Q: The target is a MaoC family dehydratase from a Chloroflexota bacterium: MTDDLITEAMRGAIGRPSPPVTYDIEKGHIRRFVEAIGDANPLYRDGSAARAGRHGGIIAPPTFLRALNPAPLPVSPFQFGRLKPGFDAGSEWDYYHPVMAGDRITVTAVVEGYETRPGRNATLVFISILNTYTNQRGETVATQRSRSVLLGEQS
The starting design is a 63-residue minibinder: MKLKENEIKVTFNEDGTLTVIEPFSLIEKAKEIEKQFIGELKMASEEELEKLKGIETIFRFKN

Folding the sequences together gives this model.
Amino acid sequence: MTDDLITEAMRGAIGRPSPPVTYDIEKGHIRRFVEAIGDANPLYRDGSAARAGRHGGIIAPPTFLRALNPAPLPVSPFQFGRLKPGFDAGSEWDYYHPVMAGDRITVTAVVEGYETRPGRNATLVFISILNTYTNQRGETVATQRSRSVLLGEQS
Amino acid sequence: MKLKENEIKVTFNEDGTLTVIEPFSLIEKAKEIEKQFIGELKMASEEELEKLKGIETIFRFKN
């Protein structure tokens, strides 16, 4: 009997990029985001102040990319077999370049792997997903590596 | 675990508060990140807030 909680579909998704999703980054979009969170930093709002600043234009705040929807998962919950949705286990963001108004940001997601651990009430299956944010110049501006937990057999 | 010189860590605590840990060189960036997280929490539903408890997010700045 194969008791592996990780399905064949899940394994096949490792290393397979999702279909890309592309966002045009506009001044108005940045402004609405920063107004909603109450940030008055002129680098995000005022083209003149931003052009005088280090970056030469209006930048998006660091967390702006978190507000963009990630690319669709390369494996759907329907393919998890006996595993049930659990919880978010955090993420790590790496920022390489600022994101500017006028950029076109493409997001892709890939499953990096799975890790099974015993839990107190269930077997835990960690899924690690890498989201890569690439600009129109082909530069990776940021990555987000997230971990989520799927719940296996309960005891 | 020791926070690296280019890292900011944000934890959404079990009591609903935020903990932000940053090196000296990133104090201003950490203030901006904290403000943005507070704004996100104001927009979150009770159910969404419950799902955030215990989550850690690390921000690393490479340049």
Where do they meet?

A: The binder's third strand pairs with the target's strand at Ser91, Trp93 and Tyr95. Its first helix lies against target Ile37, Pro61, Pro62, Thr63 and Arg66. All structures and binding calls here come from prediction, not measurement.

Q: What happens to binding in the binder's E56P variant?

A: It is predicted to fall below the starting design, our baseline. Binder Glu56 makes a backbone hydrogen bond with target Ser91. Proline lacks an amide hydrogen and may disrupt that pairing, though the variant cannot be placed reliably.

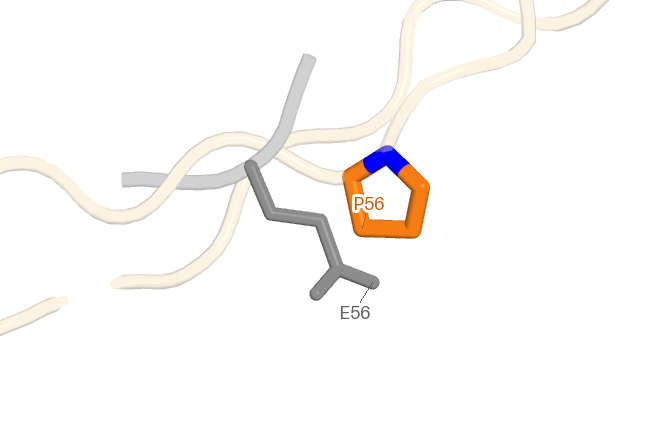
E56P overlaid on the baseline pose, with no target residue near enough to draw; close-ups show old side chains gray, new ones orange and target residues blue. Throughout, dashed lines are the polar contacts of just the one model drawn; a bond that most other predictions lack is treated as absent in the text.

Q: After F61M, does the binder bind more or less avidly?

A: Apparently neither; predicted binding is about the same. Binder Phe61 rests against target Pro62 and Tyr95. Methionine keeps only Tyr95, which suggests the proline contact is dispensable here. The baseline stays.

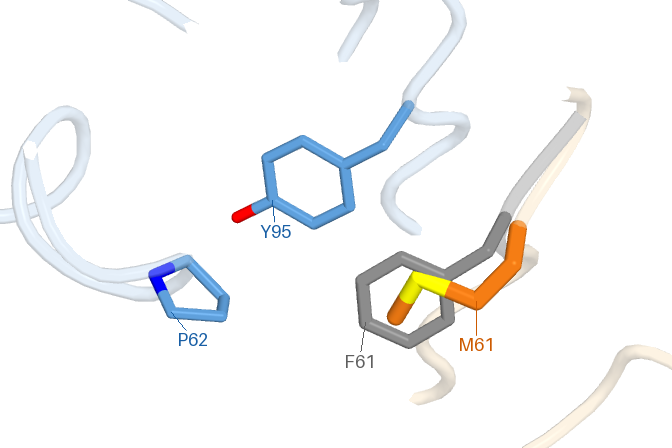
F61M with target Pro62 and Tyr95.

Q: Would you expect F37H to help engagement?

A: No, it is expected to hinder it. Binder Phe37, on the first helix, lies against target Arg66. The smaller, more polar histidine may cover that arginine less well, but its placement is uncertain.

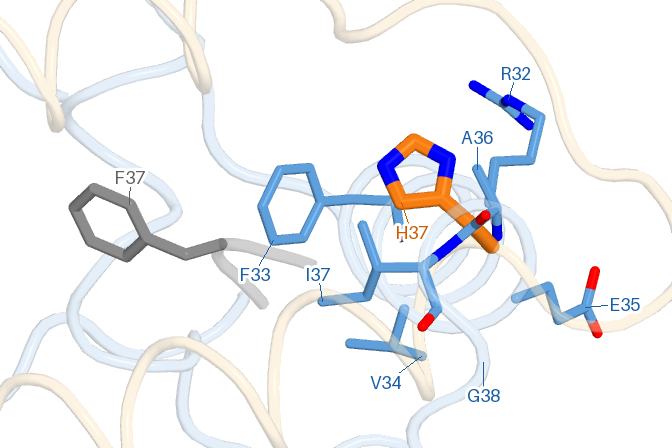
F37H overlaid on the baseline pose, with target Arg32 through Gly38.

Q: Summarise the binding consequence of F37E with I58R.

A: Reduced predicted binding, with no dependable pose. The ring against target Arg66 goes, as does binder Ile58, which touches target Glu92 and pairs through its backbone with Ser91 and Trp93. The new charges look complementary to Arg66 and Glu92, yet may not replace the packing. Either change could be responsible.

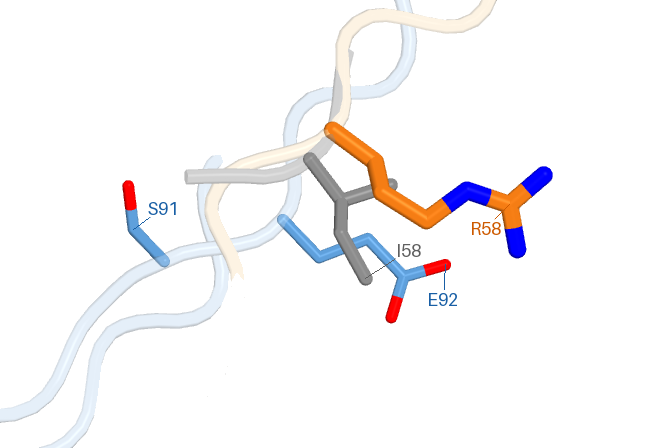
I58R with target Ser91 and Glu92.

Q: Does E32N with K62H tend to improve or spoil binding?

A: It tends to improve predicted binding, and both changes enter the baseline. Binder Glu32 sits near the like-charged target Asp39, whereas neutral Asn32 hydrogen-bonds to Asp39 and Thr63, plausibly relieving repulsion. In the binder's tail, His62 swaps lysine's salt bridge to target Asp94 for a hydrogen bond, keeping its packing and backbone pairing.

Elsewhere, binder Lys29 gains contact with target Pro62, and binder Lys35 bonds to the backbone of target Gly38, while binder Gln36, Phe59 and Arg60 shed some packing. This round cannot divide the credit between the changes.

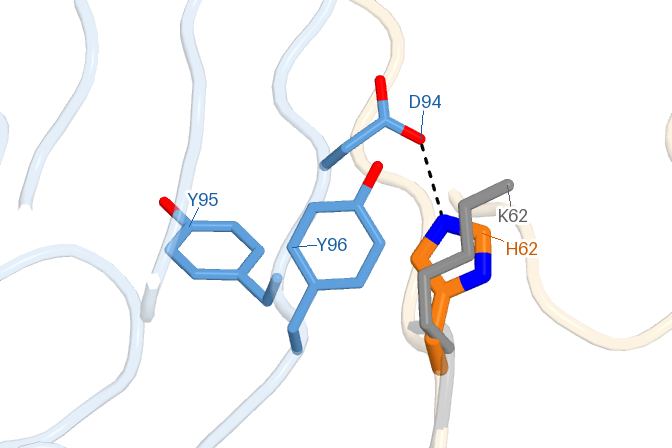
K62H with target Asp94, Tyr95 and Tyr96.

Q: What happens to binding with Q36F?

A: It is predicted to rise sharply, making this the baseline. Binder Gln36, on the first helix, touches target Phe33, Thr63 and Arg66 and hydrogen-bonds to Thr63. Phenylalanine gives up the hydrogen bonding but keeps those neighbours and adds target Ile37, so this patch seems to prefer a nonpolar ring.

Binder Asn32 also gains target Pro61 and a bond to Thr63's backbone. Binder Lys35 loses its bond to target Gly38, and binder Phe59 leaves target Arg66.

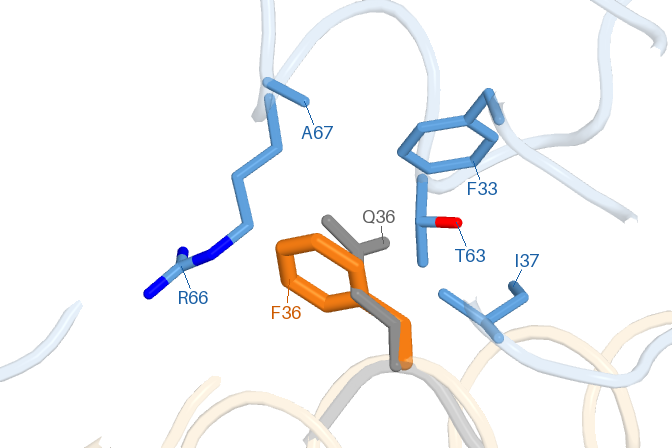
Q36F with target Phe33, Ile37, Thr63 and Arg66.

Q: After K35A, is binding more or less avid?

A: Neither, as modelled, so the baseline stays. Binder Lys35 reaches from the helix across target Ile37, Gly38 and Asp39. Alanine touches only Ile37, suggesting the longer reach adds little.

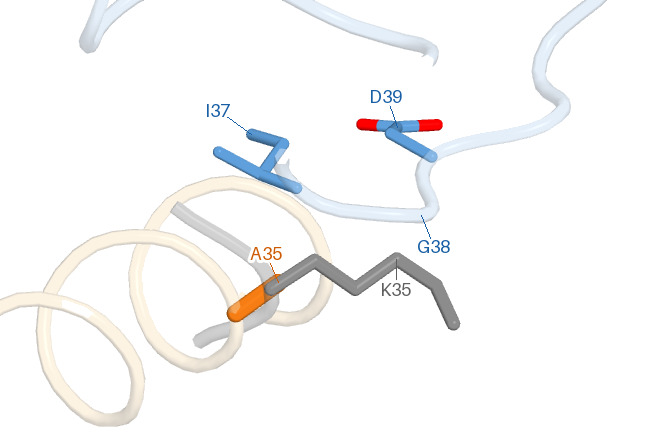
K35A with target Ile37, Gly38 and Asp39.

Q: Would you expect V10A to help?

A: Yes, it is predicted to help, and it joins the baseline. Neither valine nor alanine at this position in the binder's first strand makes lasting contact with the target, so the contacts do not explain the gain.

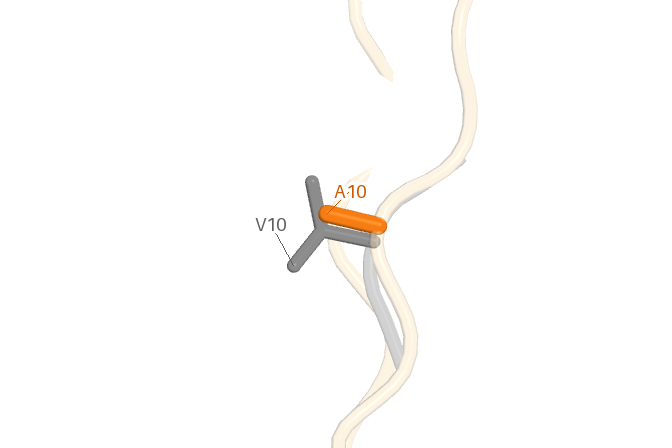
V10A, with no target residue near enough to draw.

Q: What is the binding consequence of E56Q?

A: Essentially unaltered predicted binding, and no new baseline. Binder Glu56 now only grazes target Gly90 and Ser91, while glutamine makes a backbone hydrogen bond with Ser91. Taken with the proline round, this suggests backbone geometry matters more here than charge.

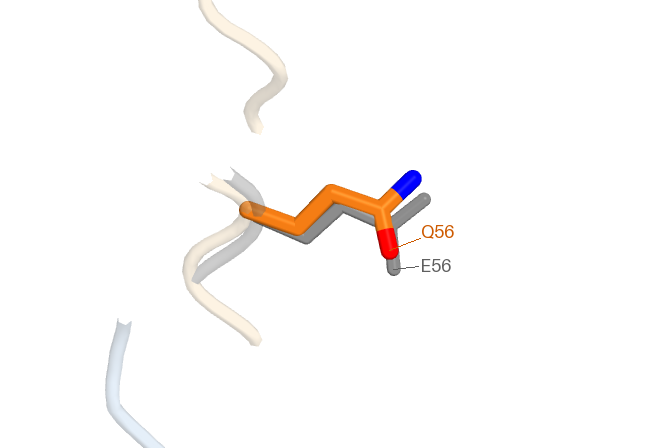
E56Q, with no target residue near enough to draw.

Q: Does F59E tend to improve or spoil binding?

A: It is predicted to spoil it badly. Binder Phe59, on the pairing strand, nestles against target Trp93 and Tyr95. The variant has no trustworthy pose, but putting a charge against those aromatic residues is probably costly.

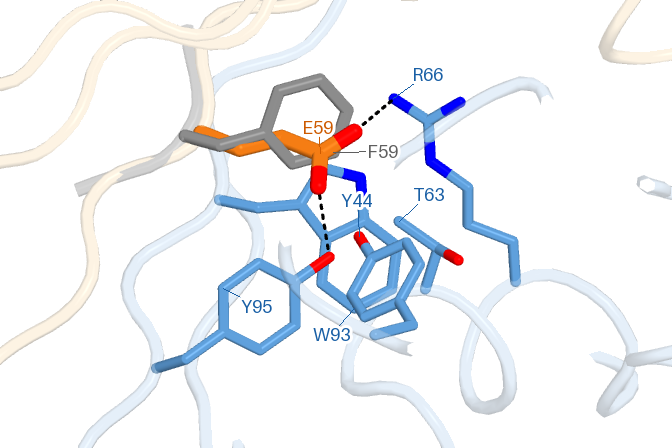
F59E with target Tyr44, Thr63, Arg66, Trp93 and Tyr95.

Q: What happens to binding with I33L?

A: Predicted binding drops steeply. Either side chain at this binder helix position touches target Thr63. However, binder Lys35 loses target Ile37 and Gly38, and binder Lys51 loses target Phe87. The different branching may shift how the binder sits; the local contact alone does not explain it.

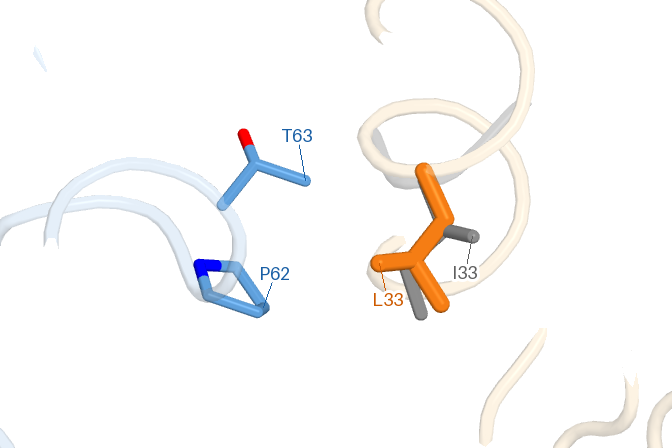
I33L with target Pro62 and Thr63.

Q: After F36Y with E40D, is binding more or less avid?

A: Much less avid, the prediction suggests, and the docking is uncertain. In the baseline, binder Phe36 covers the patch around target Phe33, and binder Glu40 forms a salt bridge with target Arg66. Tyrosine's hydroxyl may fit poorly, the shorter aspartate may not reach, or both.

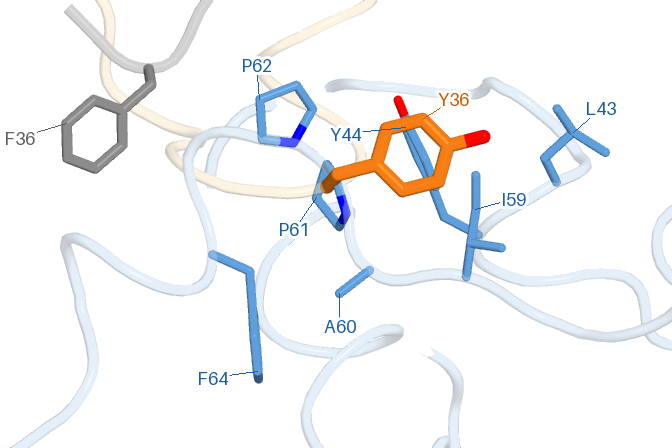
F36Y overlaid on the baseline pose, with target residues including Tyr44, Pro61, Pro62 and Phe64.

Q: Would you expect I55Y with E56D to help engagement?

A: No, it is expected to hinder it greatly, with no clear bound arrangement. Binder Ile55 leans on target Asp88, and binder Glu56 brushes the target strand. Tyrosine may be too bulky, and aspartate generally suits strands poorly, but their effects cannot be separated.

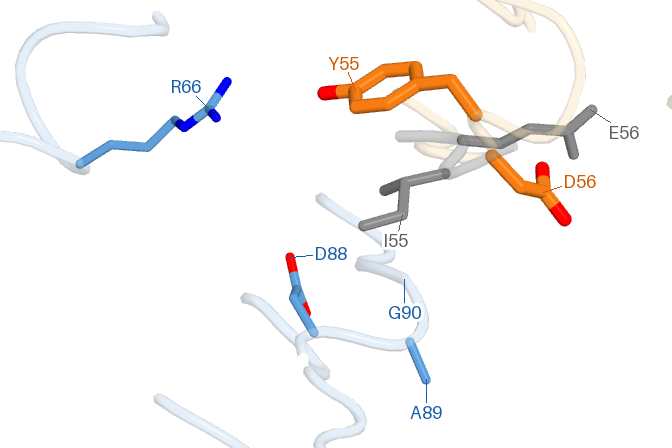
I55Y and E56D with target Arg66, Asp88, Ala89 and Gly90.

Q: Summarise the consequence of K35Y with F36T.

A: Greatly reduced predicted binding, without a reliable placement. Binder Lys35 and Phe36 both touch target Ile37, and threonine is probably too small to cover the ring's patch. Position 35 tolerates alanine, but that does not clear bulky tyrosine of blame.

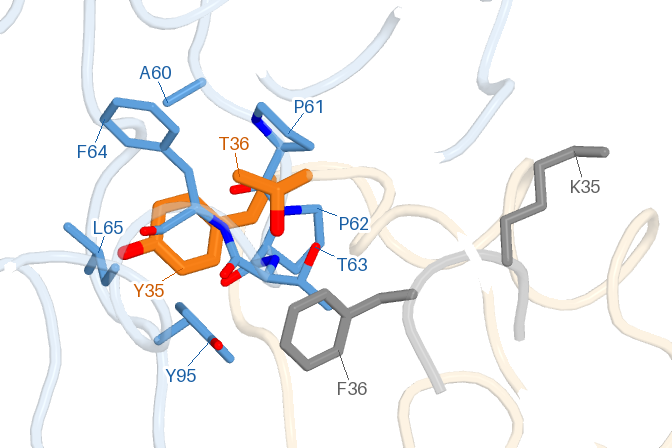
K35Y and F36T overlaid on the baseline pose, with target Ala60 through Leu65 and Tyr95.

Q: Does N63Q tend to improve or spoil binding?

A: Neither, in the prediction, so the baseline stays. The binder's terminal Asn63 rests on target Tyr96, while the longer glutamine instead hydrogen-bonds to target Arg54, apparently an even trade.

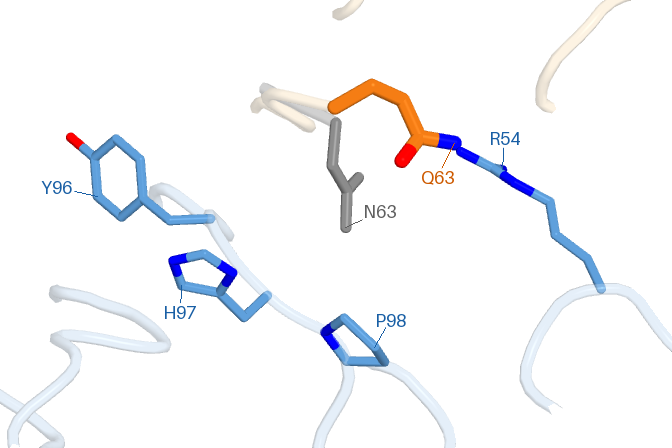
N63Q with target Arg54, Tyr96, His97 and Pro98.

Q: What happens to binding with K29I and F37E together?

A: It is predicted to fall a long way, and the pose is unresolved. In the baseline, binder Lys29 touches target Pro62 and binder Phe37 touches target Arg66. Every round replacing Phe37 fares worse, suggesting its ring matters, though K29I may contribute.

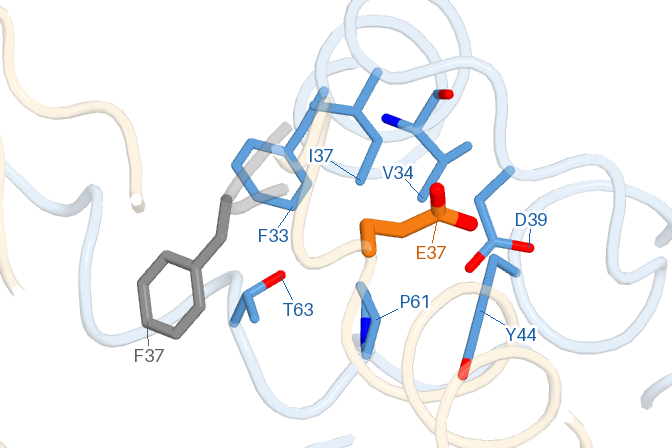
F37E overlaid on the baseline pose, with target residues including Phe33, Ile37, Asp39 and Thr63.

Q: Which design comes out best?

A: The one carrying V10A, E32N, Q36F and K62H, predicted to be far better than the start, with a confidently modelled interface: MKLKENEIKATFNEDGTLTVIEPFSLIEKAKNIEKFFIGELKMASEEELEKLKGIETIFRFHN

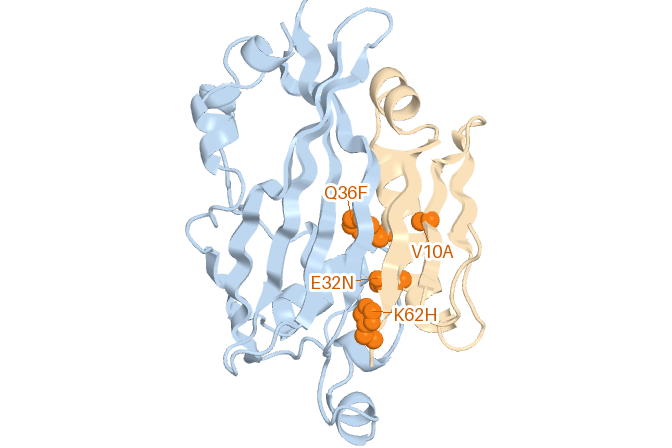
The final complex, with the target pale blue, the binder pale orange and side chains that differ from the start as orange spheres.

Q: What does this target want from a binder?

A: The predictions favor a paired strand beside a closely fitted helix. Binder positions 58, 60 and 62 bond through their backbones to target Ser91, Trp93 and Tyr95. Binder Phe59 supplies a ring against target Trp93 and Tyr95, position 61 accepts phenylalanine or methionine, and binder Arg60, never varied, forms salt bridges with target Glu92 and Asp94.

On the binder's helix, they favor isoleucine at 33, phenylalanine at 36 against target Phe33 and Ile37, and phenylalanine at 37 with glutamate at 40 against target Arg66. Neutral binder Asn32 near target Asp39 is favored together with His62, and binder Ala10 helps for reasons unclear.

They argue against proline in the pairing strand, polar or charged replacements for the binder's rings at 36, 37 and 59, and even the modest switch to leucine at 33.